Client: What chemical problem does this site pose? The target is a STAS domain-containing protein from Micrococcales, and the design is a 94-residue helical minibinder.

Target sequence: MTSTGFNVEHHGTIEVHVDDDRSRVVLHGEIDGARRDEASAALAAVVTAALPVDIETADVTFIDSSGVAFLVQIHAIGADEGFAVRLVEPSEVVVDVLTMIGLDDRFELAAPGRGAAELTTLVG

Starting binder: QKLKEIYIEIEKIIGDEIEKALIKFIEKIKKLKEEYKELKKNGGSKEELEEVKKQLKKILYYLDILEGLAGYNKDGKEIKEEIEEVKEELKEIQ

Predicted structure:
């Protein structure tokens, strides 16, 4: 899918942040074929770093086959290279798509237990 | 060589799930088509008819995803053809 679609209200991004102990792949907005260059760069960074990967999908509002393929590619790389890949607090859109196509049990989910600790902090 | 190994892993992950998902969608479409017929026949509300159409639009979205992923299944060509047949059947409601 090119960036020439009629829906211009929201666009997407794929960013990679490589830390000391993991790679964070941050997805925002509409994840489709227009993100191809960003997806390719993220895959290269994940392979180069060879660290556990957290895929942050909380802000994903739309995903198509290219976006799903991207998630599966990261998972497959992790399985082949021997590093863990997790989905961190996936948005309803991402959960719905993965569940409906039968891939939801293939991804390790980051538990929302961190949210409980953050709520305690917010009160303070 | 490395790319071939990653592709094989992707086929393992996606492979049978695409076909399983398509079977589930065909069953869901059958139920929704029957529901639509009954609502039309029995004077269903505009809201009820629109809800069925919304659910069918959502399934079309999932079918587009499956079609784009079909190349990772060994029978991807046949899967794409079946998906197109299902989409054609839905035109009568759209």
């Amino acid at each position: 899918m090119t960036s020439t679609g009629f829906n211009v209200e929201h666009h997407g991004t794929i960013e990679v942040h490589v830390d000391d102990d993991r790679s964070r792949v941050v997805l925002h907005g509409e994840i489709d074929g227009a993100r191809r260059d960003e997806a390719s760069a993220a895959l290269a960074a994940v392979v180069t770093a060879a660290l556990p990967v957290d895929i942050e999908t909380a802000d994903v509002t739309f995903i198509d086959s290219s976006g799903v393929a991207f998630l599966v590619q990261i998972h497959a790389i992790g399985a082949d290279e021997g590093f863990a890949v997790r989905l961190v607090e996936p948005s309803e859109v991402v959960v719905d798509v993965l569940t409906m196509i039968g891939l939801d049990d293939r991804f390790e989910l980051a538990a929302p237990g961190r949210g409980a600790a953050e709520l305690t902090t917010l009160v303070g | 060589q490395k790319l071939k190994e990653i592709y094989i892993e992707i086929e393992k992950i996606i492979g049978d799930e695409i076909e399983k998902a398509l079977i589930k969608f065909i069953e869901k479409i059958k139920k929704l088509k029957e529901e639509y017929k009954e609502l039309k026949k029995n004077g269903g509300s505009k809201e009820e008819l629109e809800e069925v159409k919304k659910q069918l639009k959502k399934i079309l979205y999932y079918l587009d995803i499956l079609e784009g992923l079909a190349g990772y299944n060994k029978d991807g060509k046949e899967i794409k053809e079946e998906i197109e047949e299902v989409k054609e059947e839905l035109k009568e409601i759209q």

Consultant: The binder has to cover a greasy, mostly helical surface while accommodating charges around it. The target's Val68, Val72, Val97, Met100 and Ile101 supply the nonpolar part, and its Asp80, Glu81, Asp96 and Arg106 the charges. All structures and effects of changes here are inferred from computation, not measured.

Client: Binder Tyr7, in helix 1, has no lasting contact with the target. Would Y7R count as an affinity-maturing change?

Consultant: Yes, it is predicted to mature affinity. Arg7 makes no lasting contact either, and binder Leu69 loses its packing against target Ser65, so the contacts don't explain the gain. This variant becomes the parent, the design that changes are made on and compared with.

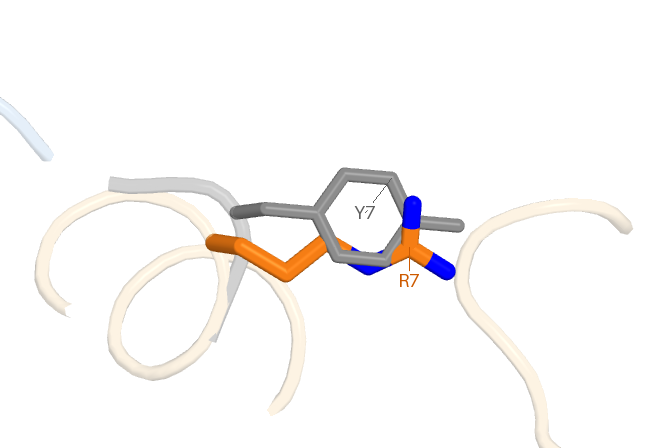
Y7R, with the old side chain gray and the new one orange; target residues, blue in close-ups, are too distant to appear. Throughout, dashed lines are the polar contacts of just the one model drawn; the description keeps to bonds found in a majority of the models.

Client: Binder Gly68, in helix 3, just grazes target Ser65. Is G68S a gain-of-affinity substitution?

Consultant: No, it reduces predicted affinity. Serine still only grazes Ser65, while binder Tyr61 and Leu69 lose their packing against target Phe62 and Ala69, respectively. A side chain here may disturb how the helix sits.

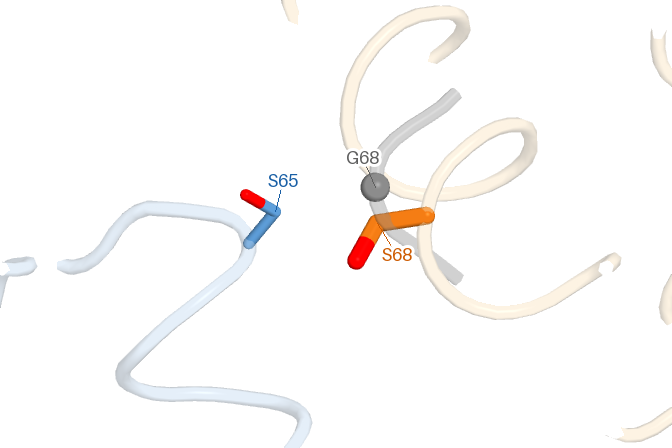
G68S beside target Ser65.

Client: Binder Glu17, in helix 2, lies against target Gly102 and Leu103 and forms a salt bridge with Arg106. Does E17D make the binder less effective?

Consultant: Yes, it is modelled as less effective. Aspartate keeps the salt bridge and the Gly102 contact but loses Leu103. It is one methylene shorter, which suggests that reach matters as well as charge.

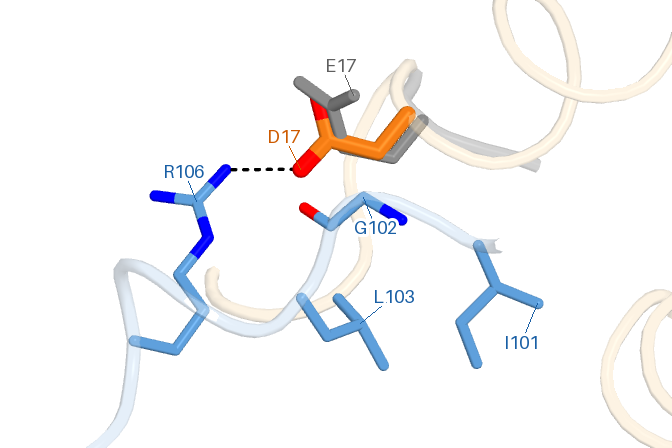
E17D with target Ile101, Gly102, Leu103 and Arg106.

Client: The binder's Asp64, in helix 3, brushes target Ser65. If the parent acquires D64Y, which way does binding move?

Consultant: Downward, by prediction. The tyrosine finds no stable partner. Binder Leu69 regains target Ser65, but binder Ile13 loses a backbone hydrogen bond to target Arg106, so the cost may be indirect.

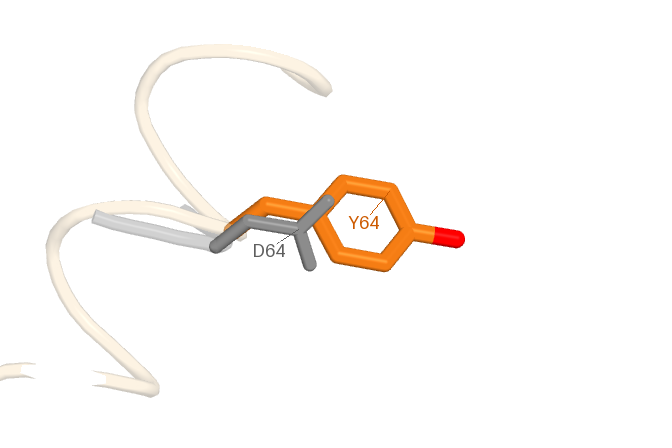
D64Y, with no target residue near enough to draw.

Client: Binder Ala21 rests on target Ile101, binder Lys58 skims target Asp96, and binder Leu69 sits against target Val68 and Ala69. After A21V, K58V and L69I together, how well does it bind?

Consultant: Less well than the parent, the prediction says. Val21 keeps Ile101, Val58 has no steady contact, and Ile69 only brushes target Ser65, Val68 and Ile101. Isoleucine branches nearer the backbone than leucine and may fit poorly, but no single change can be blamed.

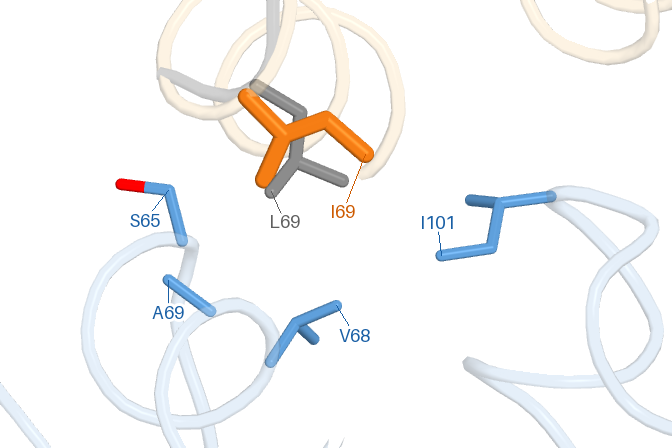
L69I with target Ser65, Val68, Ala69 and Ile101.

Client: Binder Glu5, in helix 1, sits near the like charge of target Asp80. What is the impact of E5D on binding strength?

Consultant: Computed strength is about the same, so the parent stays. Binder Glu17 adds packing against target Arg106, but Asp5 still puts a negative charge beside Asp80, presumably leaving the repulsion unresolved.

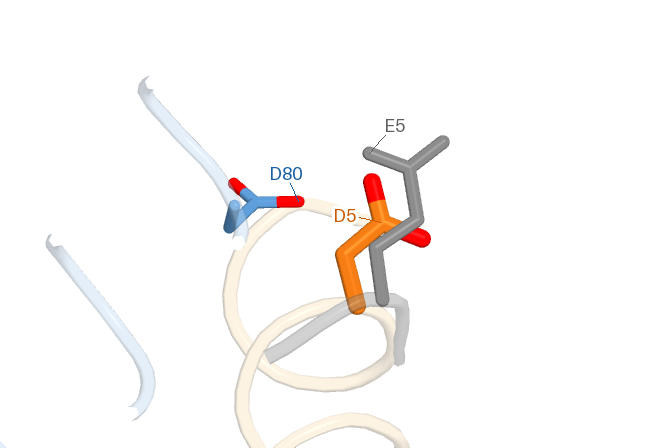
E5D beside target Asp80.

Client: In helix 1, binder Ile6 contacts target Ala76, Ile77 and Asp80, binder Ile10 contacts target Val72 and Gln73, and binder Lys12 grazes target Arg106. Would I6S, I10F and K12E together mature affinity?

Consultant: No, they are expected to erode it. Ser6 loses Asp80, Phe10 adds target Ala69, and Glu12 has no lasting contact. Despite some new packing elsewhere, binder Ile13 loses target His75, Ala76 and its hydrogen bond to Arg106. That may be the cost, though the changes can't be separated.

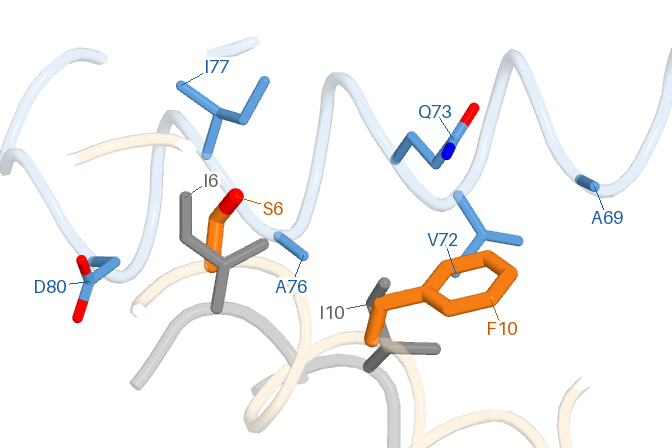
I10F and I6S with target Ala69, Val72, Gln73, Ala76, Ile77 and Asp80.

Client: Binder Tyr72, in helix 3, makes only glancing contact with target Gln73. Is Y72T a gain-of-affinity change?

Consultant: No, predicted affinity drops sharply. Thr72 has no stable contact, binder Ile6 trades target Asp80 for Gln73, and binder Ile13 loses target Val72. The ring's faint contact doesn't explain so large an effect. Perhaps it supports the binder's fold, or threonine suits the helix poorly.

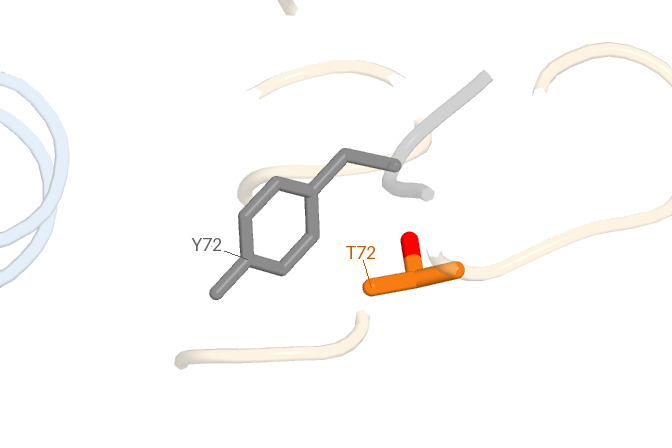
Y72T, with the old binder laid onto the new pose and no target residue close enough to draw.

Client: Binder Ala21, in helix 2, rests on target Ile101. Does A21Y render the binder less effective?

Consultant: Yes, far less effective in the prediction. Tyrosine reaches target Met100, Ile101 and Gly102, but binder Glu17 loses target Leu103. The ring probably crowds a close approach that suits a methyl group, so touching more need not mean fitting better.

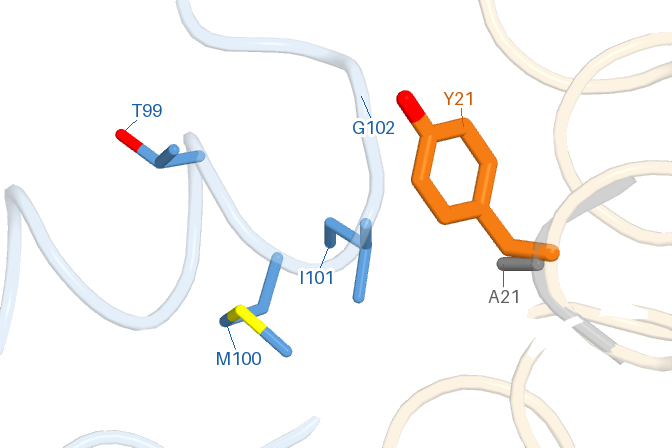
A21Y with target Thr99, Met100, Ile101 and Gly102.

Client: Binder Leu69, in helix 3, covers target Val68 and Ala69. Suppose the parent acquires L69K: where does binding go?

Consultant: Steeply downward, as modelled. The variant can't be placed reliably on the target, so its contacts are unknown. A likely reason is the cost of burying a charge against nonpolar side chains.

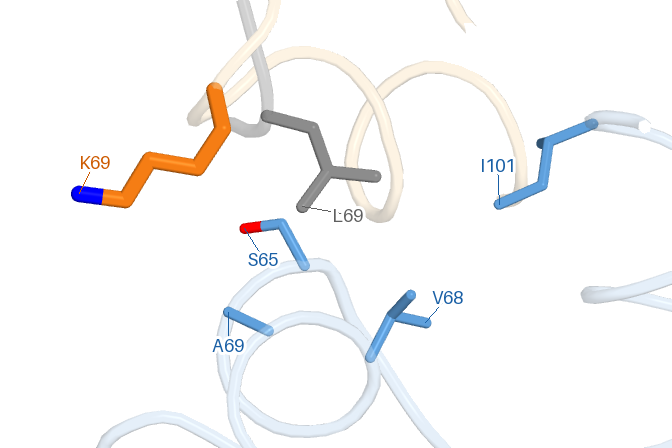
L69K laid onto the earlier design's pose, with target Ser65, Val68, Ala69 and Ile101.

Client: Binder Glu5 still lies near target Asp80. After E5R, how well does the design bind?

Consultant: Better than before, by prediction. Arg5 lies against Asp80 and forms a salt bridge with it, plausibly turning repulsion into attraction. Binder Glu17 also adds packing against target Arg106, but it does so with E5D too, without benefit. This variant is the new parent, carrying Y7R and E5R.

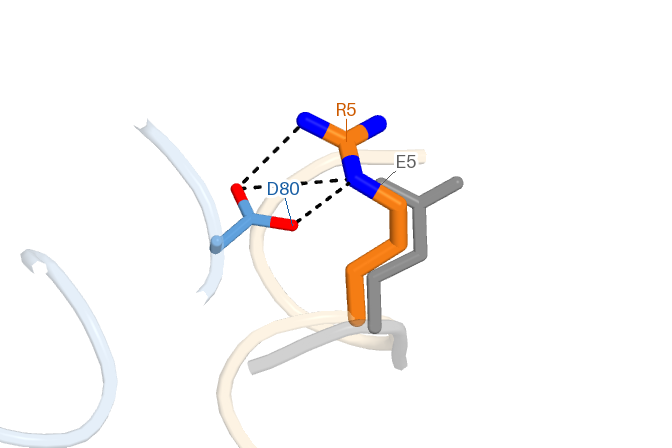
E5R beside target Asp80.

Client: Binder Gly68 lightly touches target Ser65. Would G68D be an affinity-maturing change?

Consultant: No, it severely erodes computed affinity. Aspartate presses against Ser65 and hydrogen-bonds to it, yet binder Leu69 loses target Ala69, just as with G68S. Both results suggest there is little room here, and a new hydrogen bond doesn't seem to compensate.

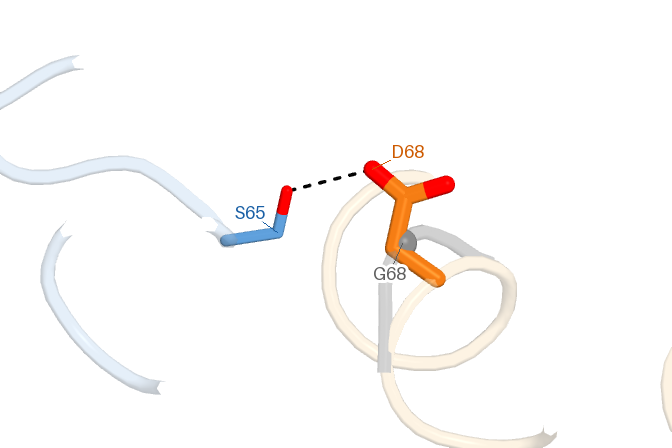
G68D beside target Ser65.

Client: Binder Arg5 has its packing and salt bridge with target Asp80. Is R5G a gain-of-affinity substitution?

Consultant: No, modelled affinity falls. Glycine scarcely reaches Asp80, and target Ala76 passes from binder Ile6 to binder Ile10. Losing the salt bridge is the likely cause, though glycine may also loosen the helix.

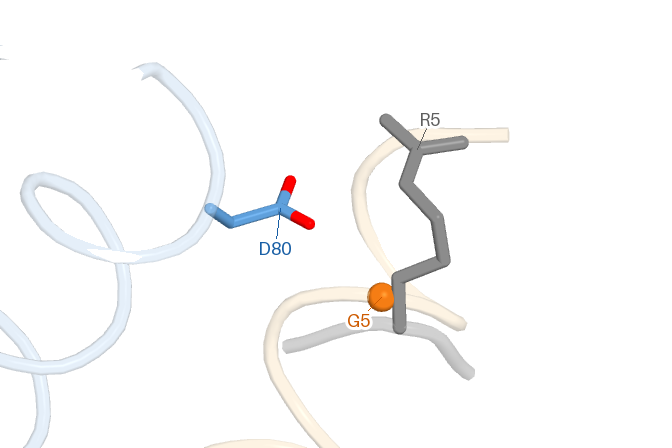
R5G beside target Asp80.

Client: Binder Ile13 contacts target Val72, His75, Ala76 and Arg106. Binder Glu17 contacts target Gly102, Leu103 and Arg106, and binder Phe25 meets target Met100. Do I13K, E17F and F25V together make the binder less effective?

Consultant: Yes, it is predicted to be much less effective. Lys13 only skims target His75, Ala76 and Ala79, Phe17 lies on target Val72 and Leu103, and Val25 keeps Met100. Both the backbone hydrogen bond and the salt bridge to Arg106 vanish. These losses and the weaker helix 1 packing probably matter, but each change's share is unknown.

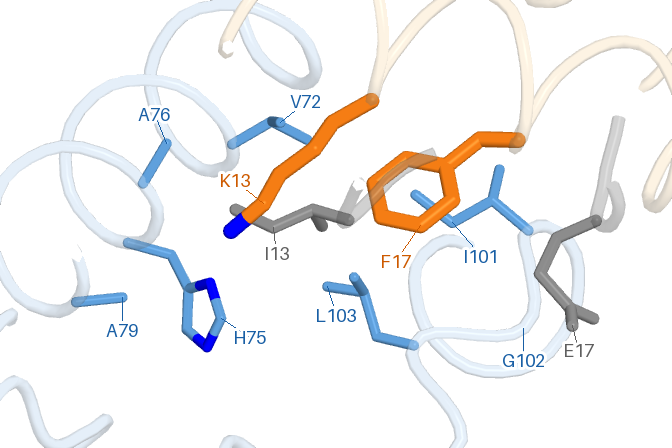
E17F and I13K with target Val72, His75, Ala76, Ala79, Ile101, Gly102 and Leu103.

Client: Binder Leu69 sits against target Val68 and Ala69. What does L69V do to binding strength?

Consultant: Expected strength decreases. Valine keeps Val68 but loses Ala69, and added packing by binder Ile10, Ile14 and Ile65 doesn't make up for it. Taken with the isoleucine and lysine variants, this suggests that the spot needs leucine's shape as well as its nonpolar character.

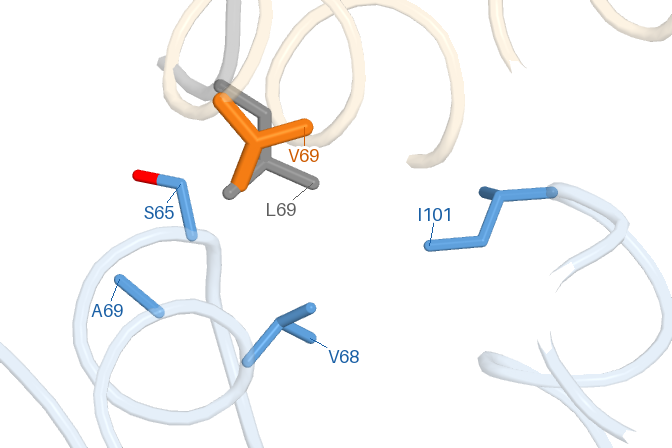
L69V with target Ser65, Val68, Ala69 and Ile101.

Client: Binder Lys28 in helix 2 and Gln55 in helix 3 have no lasting target contact, while binder Leu66 leans on target Ile101. Would K28I, Q55K and L66V together mature affinity?

Consultant: Yes, predicted affinity improves, and this variant becomes the parent. Ile28 and Lys55 make no steady contact, Val66 only brushes Ile101, and binder Phe25 now settles against that residue. The smaller valine may make room for the ring, but none of the changes can be credited alone.

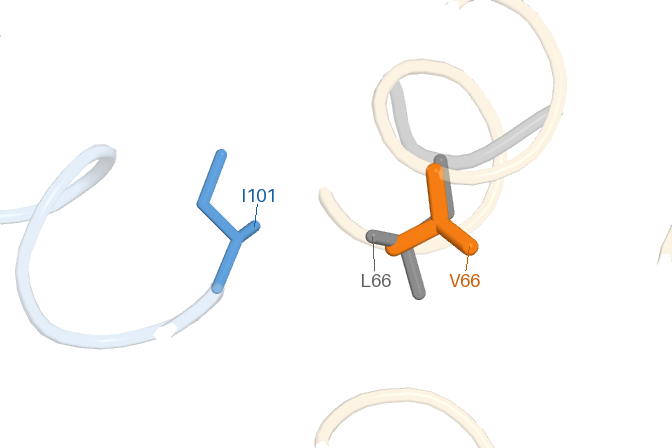
L66V beside target Ile101.

Client: Which design is best overall?

Consultant: That last variant, which carries Y7R, E5R, K28I, Q55K and L66V. It is predicted to bind far better than the start, with a confidently modelled interface.

Final binder: QKLKRIRIEIEKIIGDEIEKALIKFIEIIKKLKEEYKELKKNGGSKEELEEVKKKLKKILYYLDIVEGLAGYNKDGKEIKEEIEEVKEELKEIQ

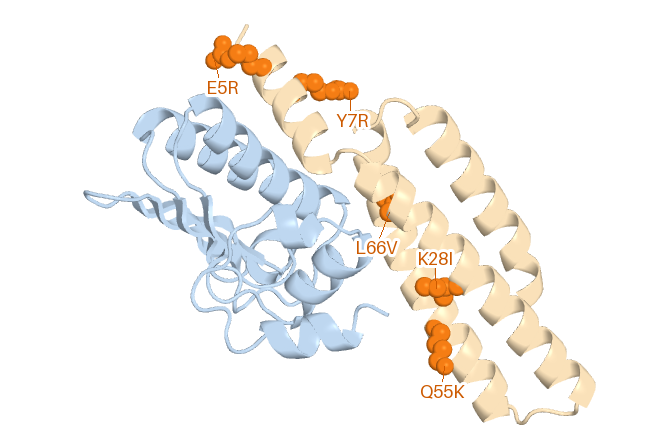
The final complex, with the target pale blue, the binder pale orange and the side chains that differ from the start as orange spheres.

Client: So what does this target want from a binder?

Consultant: The predictions favor a closely fitted nonpolar core. Binder Ile6, Ile10 and Ile13 cover the target helix around Val72 and Ala76. A small Ala21 and an aromatic Phe25 on the binder meet target Ile101. Binder Tyr61, Tyr62 and Ile65 gather around target Val97, though no variant probes them, and leucine is preferred at binder position 69 for target Val68 and Ala69.

Around that core, they favor complementary charges with enough reach: arginine at binder position 5 for target Asp80, and glutamate at 17 for target Arg106. The final model also pairs binder Lys2 and Lys58 with target Glu81 and Asp96, respectively.

They also favor keeping the binder's Gly68 and Tyr72, faint as their contacts are. In the binder, they argue against an acid at position 5, a bulky ring at 21 or 64, and a charged or shorter side chain at 69.